User: The target is a DUF1876 domain-containing protein from Kitasatospora: MVRTKEWQLRLELTEDGDLTTVHAVLDTGEGVLETTSSARRNPLDARVPQIGDEFAVGRALVELGHQLLRAGTAEATGNDPAARE

The starting minibinder is: MKKFYLEIRLTIEEDGDVEVLKMNVYVTAPPKGLREILKAIVYVLYELFKRNGKEIEDVKLHLLNEDDPELKKEFEKAKKEALELFEKLKQ

Co-folded model of the target and the binder:
Amino acid sequence: MVRTKEWQLRLELTEDGDLTTVHAVLDTGEGVLETTSSARRNPLDARVPQIGDEFAVGRALVELGHQLLRAGTAEATGNDPAARE
Amino acid sequence: MKKFYLEIRLTIEEDGDVEVLKMNVYVTAPPKGLREILKAIVYVLYELFKRNGKEIEDVKLHLLNEDDPELKKEFEKAKKEALELFEKLKQ
Repeated sequence: MVRTKEWQLRLELTEDGDLTTVHAVLDTGEGVLETTSSARRNPLDARVPQIGDEFAVGRALVELGHQLLRAGTAEATGNDPAARE
Repeated sequence: MKKFYLEIRLTIEEDGDVEVLKMNVYVTAPPKGLREILKAIVYVLYELFKRNGKEIEDVKLHLLNEDDPELKKEFEKAKKEALELFEKLKQ
């Protein structure tokens, strides 16, 4: 018997000059995990002009992964909102 | 200031002891690092789920705003690179 679950991860990227902020929200149907991460592009490093976006997204995804591991595998819990600061 | 939205849907199908994850990524408008962003999404999610005993079997990338030919061309390049990374991760 096939069972199907759907998780929805939404990313909102805000680019403001050299700063990229990512707000990530993961909805597992059992709960919602979220995080906000930022990264700034170094204007003196012309070799990697998009690095701020990549780092911000990567950092946000890694943080959500850590929240999942603390909550156990697929079980999402109400994380302490104060820990977001 | 520009805002961009990406939605990732992960479908988890269980058939007996086997779990199969499929990732569908939807892009409304490309941020500057679209190529690097898609690769980061594929890399990080693949590794995170694999470390948690779940392997993503399939990745599909979708552009929701296909009315701009230049945007579509850039998206197809990014998609190709992200899918090539996915195939390397599976090896």

All structures and binding changes here are computational predictions, not observations.

In the binder, threonine 11 to valine, isoleucine 12 to leucine and glutamate 36 to lysine come together. Thr11 grazes target Thr4 and Lys5, Ile12 rests on target Trp7, and Glu36 on target Glu54. Does this mutant lose or gain affinity?

Reply: It loses predicted affinity, so the start remains the running best. Val11 meets target Glu6, Leu12 adds packing on target Lys5, and Lys36 stays against target Glu54. These contacts don't explain the loss.

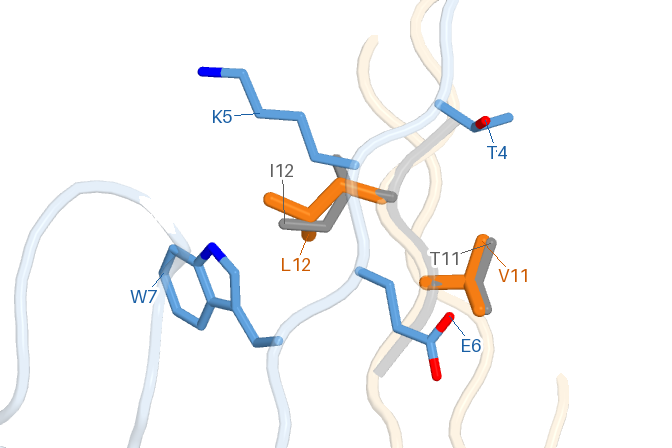
Isoleucine 12 to leucine and threonine 11 to valine near target Lys5 and Trp7, with old side chains gray, new ones orange and target residues blue. The close-ups each come from a single predicted structure, whose polar contacts are dashed; only those that persist from model to model count as bonds in the text.

User: Binder Asp15 touches target Val2, and Ile37 lies against target Asp53 and Val57. Do aspartate 15 to glutamine and isoleucine 37 to serine weaken the interaction?

Reply: Yes, the modelled interaction weakens. Gln15 keeps its contact, but Ser37 hardly reaches the target helix. Losing hydrophobic cover over target Val57 is a plausible cause.

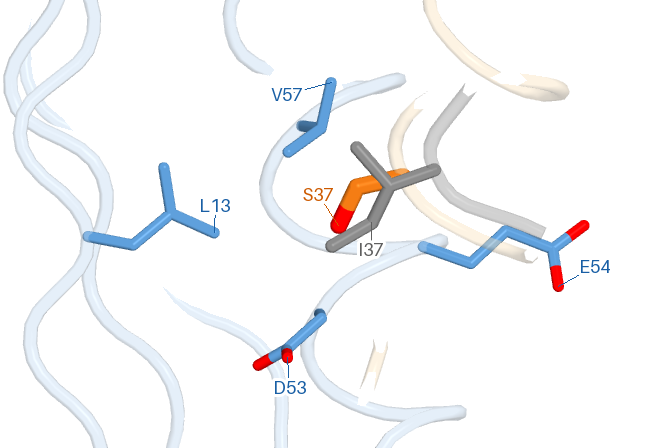
Isoleucine 37 to serine near target Asp53 and Val57.

User: Binder Ile8 pairs backbones with target Leu9 and touches its side chain and Leu11, while binder Phe49 meets target Trp7. Evaluate isoleucine 8 to proline with phenylalanine 49 to tyrosine: better, worse or equivalent?

Reply: A far worse binder in the prediction, with no reliable pose to inspect. Proline lacks the amide hydrogen used in strand pairing, making it the likelier culprit.

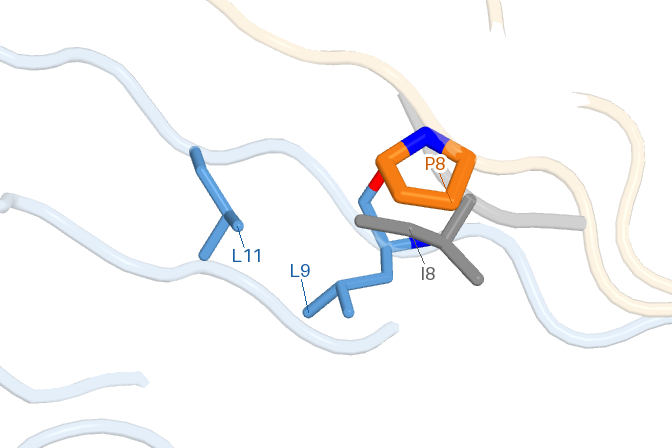
Isoleucine 8 to proline near target Leu9 and Leu11.

User: Binder Leu6 and Glu14 pair backbones with target Leu11 and Arg3, respectively. In what direction would leucine 6 to methionine and glutamate 14 to tryptophan move binding?

Reply: Downward, as computed. Both backbone bonds survive, Met6 touches target Leu11, and Trp14 spreads across target Arg3, Thr4 and Lys5. A large aromatic ring may suit that polar, positive patch poorly.

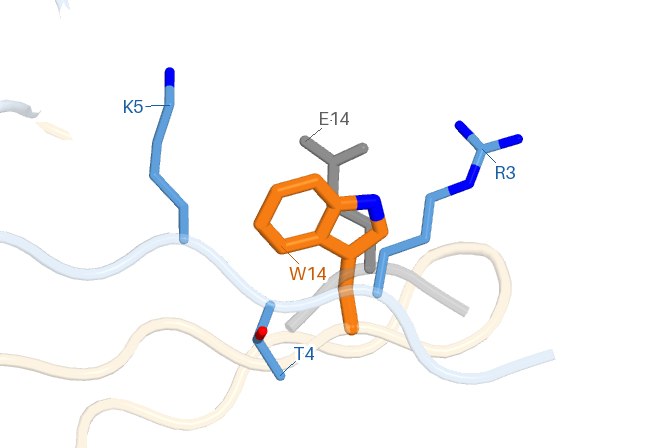
Glutamate 14 to tryptophan near target Arg3, Thr4 and Lys5.

User: Glu7 on the binder's strand hydrogen-bonds to target Gln8, and Leu48 on its helix covers target Gly65. Characterise glutamate 7 to aspartate with leucine 48 to valine.

Reply: Improved predicted binding, so both changes enter the running best. Asp7 trades target Gln8 for a salt bridge with Arg10, and Val48 fits against target Gly65, Leu68 and Leu69. Charge pairing, closer helix packing or both could be responsible.

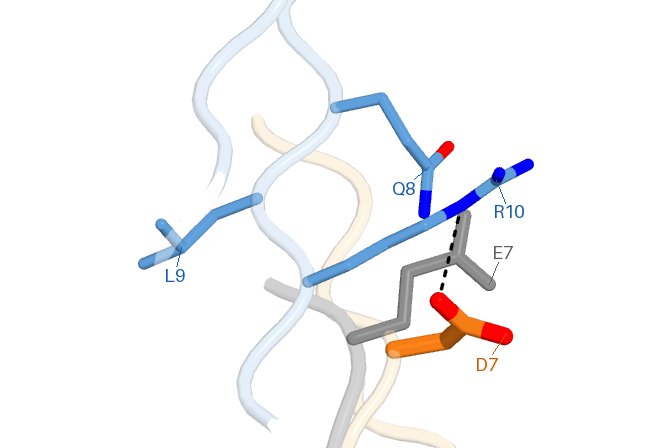
Glutamate 7 to aspartate near target Gln8 and Arg10.

User: Binder Ile12 rests on target Trp7, and Glu14 now forms a salt bridge with target Lys5. Do isoleucine 12 to serine and glutamate 14 to tyrosine lose or gain affinity relative to the running best?

Reply: The mutant is expected to lose affinity. Ser12 keeps its backbone bond but leaves target Trp7, while Tyr14 loses the salt bridge and the pairing with target Arg3. This end of the strand probably loosens.

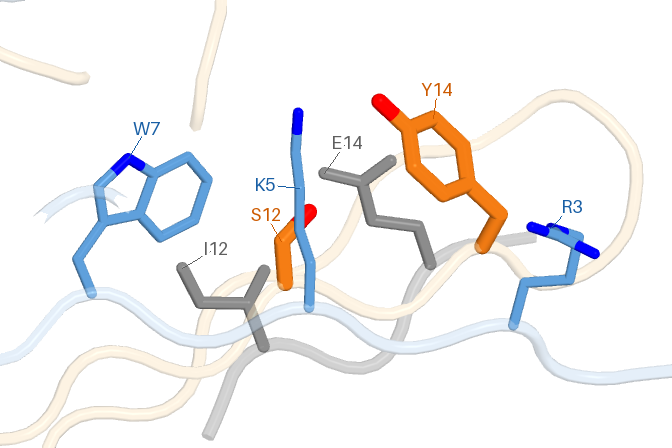
Isoleucine 12 to serine and glutamate 14 to tyrosine near target Arg3, Lys5 and Trp7.

User: From those same contacts, take isoleucine 12 to leucine and glutamate 14 to glutamine, plus alanine 40 to leucine, where the binder's helix skims target Leu61. Does the interaction weaken?

Reply: No, the modelled interaction is essentially unaffected, and the running best stays. Leu12 and Gln14 keep their backbone bonds but lose side-chain contact with target Trp7 and Lys5. Leu40 reaches target Gly58, which may compensate.

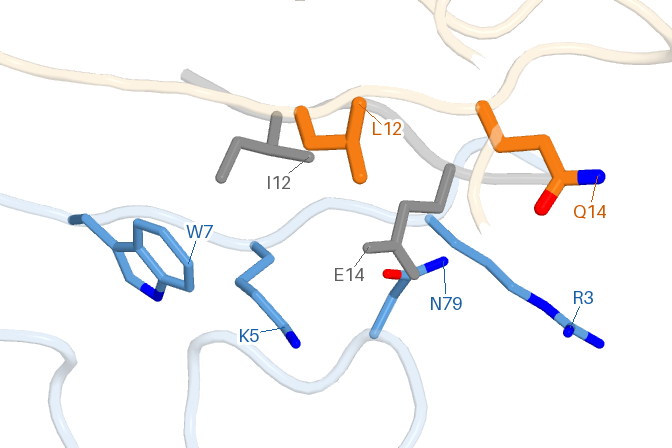
Glutamate 14 to glutamine and isoleucine 12 to leucine near target Arg3, Lys5 and Trp7.

User: Binder Leu10 pairs with and leans on target Trp7, and Glu36 sits beside the like-charged target Glu54. Is leucine 10 to tyrosine with glutamate 36 to methionine better, worse or equivalent?

Reply: Far worse, by prediction. Met36 still touches target Glu54, without the repulsion, but Tyr10 has no lasting hold on the target. Its ring may be too bulky to let the strands pair there.

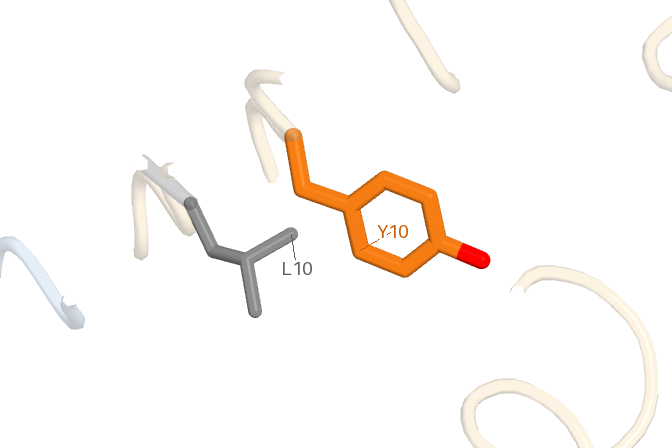
Leucine 10 to tyrosine, with the old binder laid onto the new pose and no target residue close enough to draw.

User: Binder Phe4 lies on target Leu13 and Glu15, and Tyr5 hydrogen-bonds to target Glu12. Which way would phenylalanine 4 to proline and tyrosine 5 to histidine move binding?

Reply: Predicted binding moves downward. Pro4 keeps its backbone bond to target Leu13 but leaves Glu15, and His5 bonds to target Arg10. Binder Lys2 also unpairs from target Glu15, suggesting that proline frays the strand's beginning.

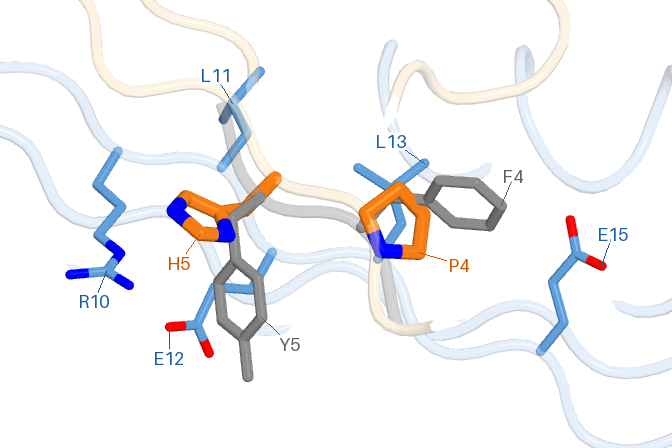
Phenylalanine 4 to proline and tyrosine 5 to histidine near target Arg10, Glu12 and Leu13.

User: Binder Arg9 only brushes target Glu6 through Gln8, and Glu13 brushes target Arg3 and Thr4. Characterise arginine 9 to valine with glutamate 13 to histidine.

Reply: Computed binding is about unchanged, and neither change is kept. Val9 touches target Glu6 and His13 hydrogen-bonds to target Thr4, but these side chains seem peripheral.

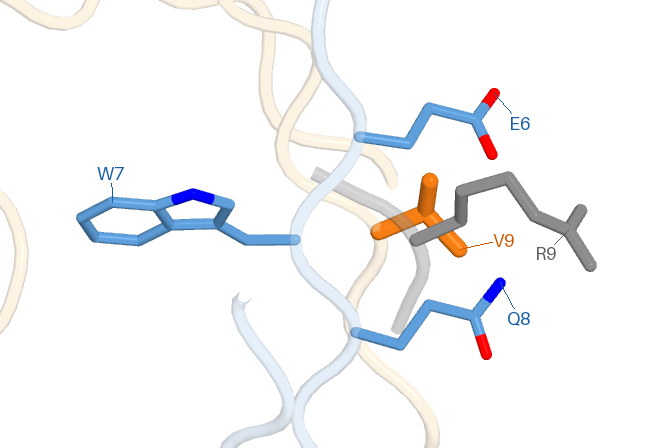
Arginine 9 to valine near target Glu6, Trp7 and Gln8.

User: Binder Tyr5 bonds to target Glu12, Arg9 grazes the target strand, and Leu10 rests on target Trp7. Do tyrosine 5 to isoleucine, arginine 9 to lysine and leucine 10 to isoleucine lose or gain affinity?

Reply: The mutant gains predicted affinity and becomes the running best. Ile5 lies against target Arg10, while Lys9 and Ile10 keep their predecessors' contacts. Binder Lys32, in a loop, adds backbone hydrogen bonds to target Glu15 and Asp53. Beta-branched isoleucines favor strands and may steady this one, though no change is isolated.

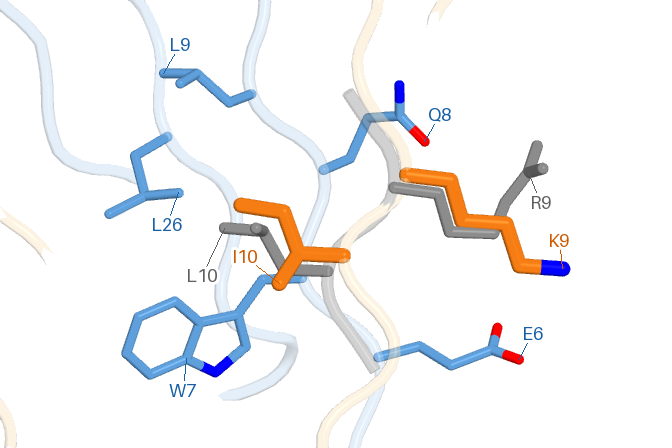
Leucine 10 to isoleucine and arginine 9 to lysine near target Glu6 and Trp7.

User: Binder Lys2 and Gly33 bond through their backbones to target Glu15 and Asp53, respectively, and Ile8 presses on target Leu9. Do lysine 2 to tyrosine, isoleucine 8 to threonine and glycine 33 to threonine weaken the interaction?

Reply: Yes, it is predicted to weaken. Tyr2 adds packing on target Leu13 and Glu15, but Thr8 loses packing on target Leu9, and Thr33 touches target Asp53 without the hydrogen bond. Polarity at position 8 or a disturbed loop could explain it.

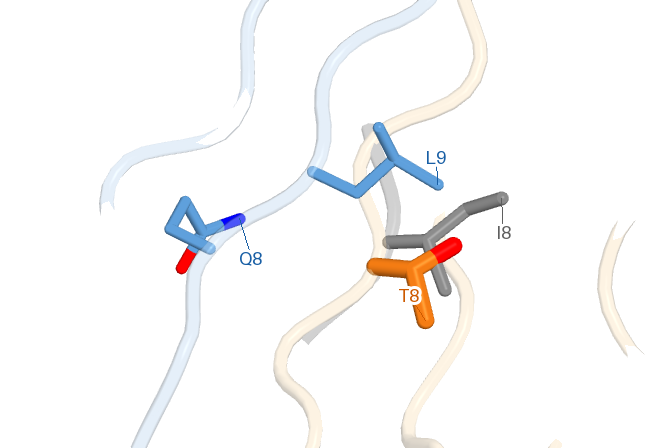
Isoleucine 8 to threonine near target Gln8 and Leu9.

User: Binder Ile8 contacts target Leu9, and Asn52 on the helix scarcely reaches target Leu69. Evaluate isoleucine 8 to valine with asparagine 52 to histidine.

Reply: About equivalent as modelled, so the running best stands. Val8 keeps its backbone bonds but loses packing on target Leu9, while His52 settles against target Leu69. Valine may be tolerated because it remains hydrophobic and beta-branched.

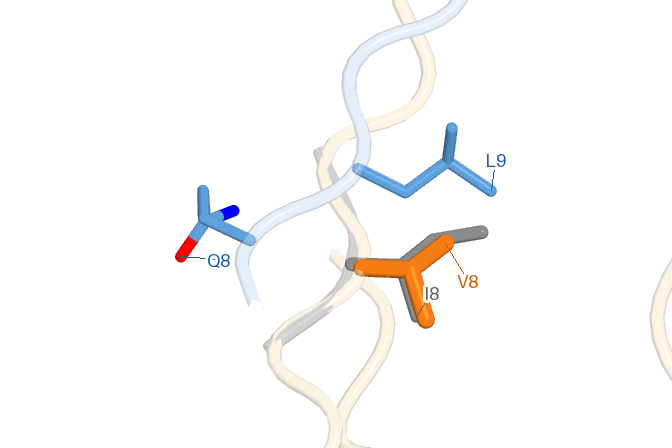
Isoleucine 8 to valine near target Gln8 and Leu9.

User: Binder Leu6 now nestles against target Leu11, and Arg35 on the helix skims target Gln50. Where would leucine 6 to valine and arginine 35 to histidine move binding?

Reply: Downward, in the prediction. Val6 keeps only its backbone pairing, His35 finds no stable partner, and binder Lys32 loses its bonds to the target. Valine may be too short to reach the side chain of target Leu11.

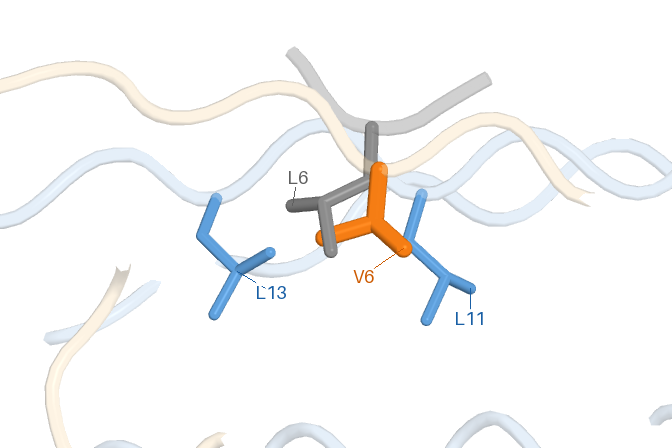
Leucine 6 to valine near target Leu11 and Leu13.

User: Binder Ile8 sits on target Leu9, and Pro31 in the loop grazes target Leu13, Glu15 and Asp53. Characterise isoleucine 8 to serine with proline 31 to aspartate.

Reply: Severely impaired predicted binding. Ser8 hydrogen-bonds to target Leu9 without packing against it, Asp31 makes no lasting contact, and binder Ile10 loses its packing on target Trp7. A small polar residue probably undermines the hydrophobic seam, though the loop change may contribute.

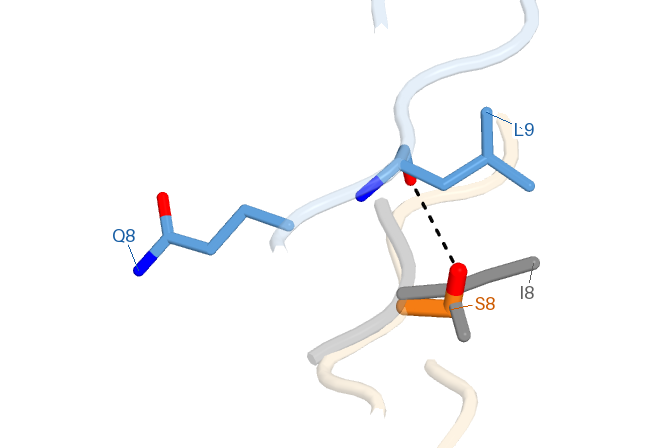
Isoleucine 8 to serine near target Gln8 and Leu9.

User: Binder Met1 touches target Thr14 and Asp16, and binder Glu14 forms salt bridges with target Arg3 and Lys5. Do methionine 1 to serine and glutamate 14 to glutamine lose or gain affinity?

Reply: The mutant gains computed affinity and becomes the running best. Ser1 touches only target Asp16, and Gln14 stays paired with target Arg3 but gives up the salt bridges. The contacts don't account for the gain.

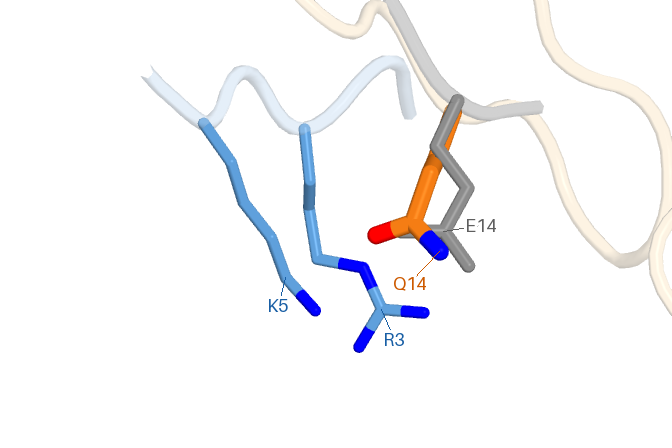
Glutamate 14 to glutamine near target Arg3 and Lys5.

User: Which design is best overall?

Reply: That mutant, which carries Ser1, Ile5, Asp7, Lys9, Ile10, Gln14 and Val48 and is predicted to bind far better than the start: SKKFILDIKITIEQDGDVEVLKMNVYVTAPPKGLREILKAIVYVLYEVFKRNGKEIEDVKLHLLNEDDPELKKEFEKAKKEALELFEKLKQ

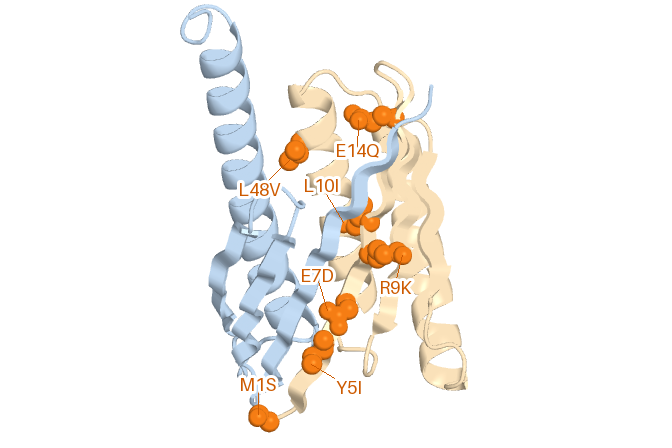
The final complex, with the target pale blue, the binder pale orange and side chains that differ from the start as orange spheres.

User: What does this target want from a binder?

Reply: The predictions favor a strand paired along target Arg3 through Glu15, backed by a hydrophobic helix. Since changes come in groups, individual preferences are inferences.

On the strand, they favor binder Phe4 against target Leu13, Leu6 against target Leu11, isoleucine or valine at 8 beside target Leu9, and aliphatic residues at 10 and 12 around target Trp7. Binder Ile5 and Asp7 suit target Arg10, while position 14 does well with glutamine and appears to need no charge.

On the helix, binder Ile37, Ile41, Val44 and Val48 cover target Val57, Leu61, Gly65 and Leu68, and binder Leu45 and Phe49 close around target Trp7. The binder's loop adds backbone bonds from Lys32 and Gly33.

The predictions disfavor proline in the pairing strand, small polar residues at binder positions 8, 12 and 37, a shorter side chain at 6, and bulky aromatics at 10 and 14.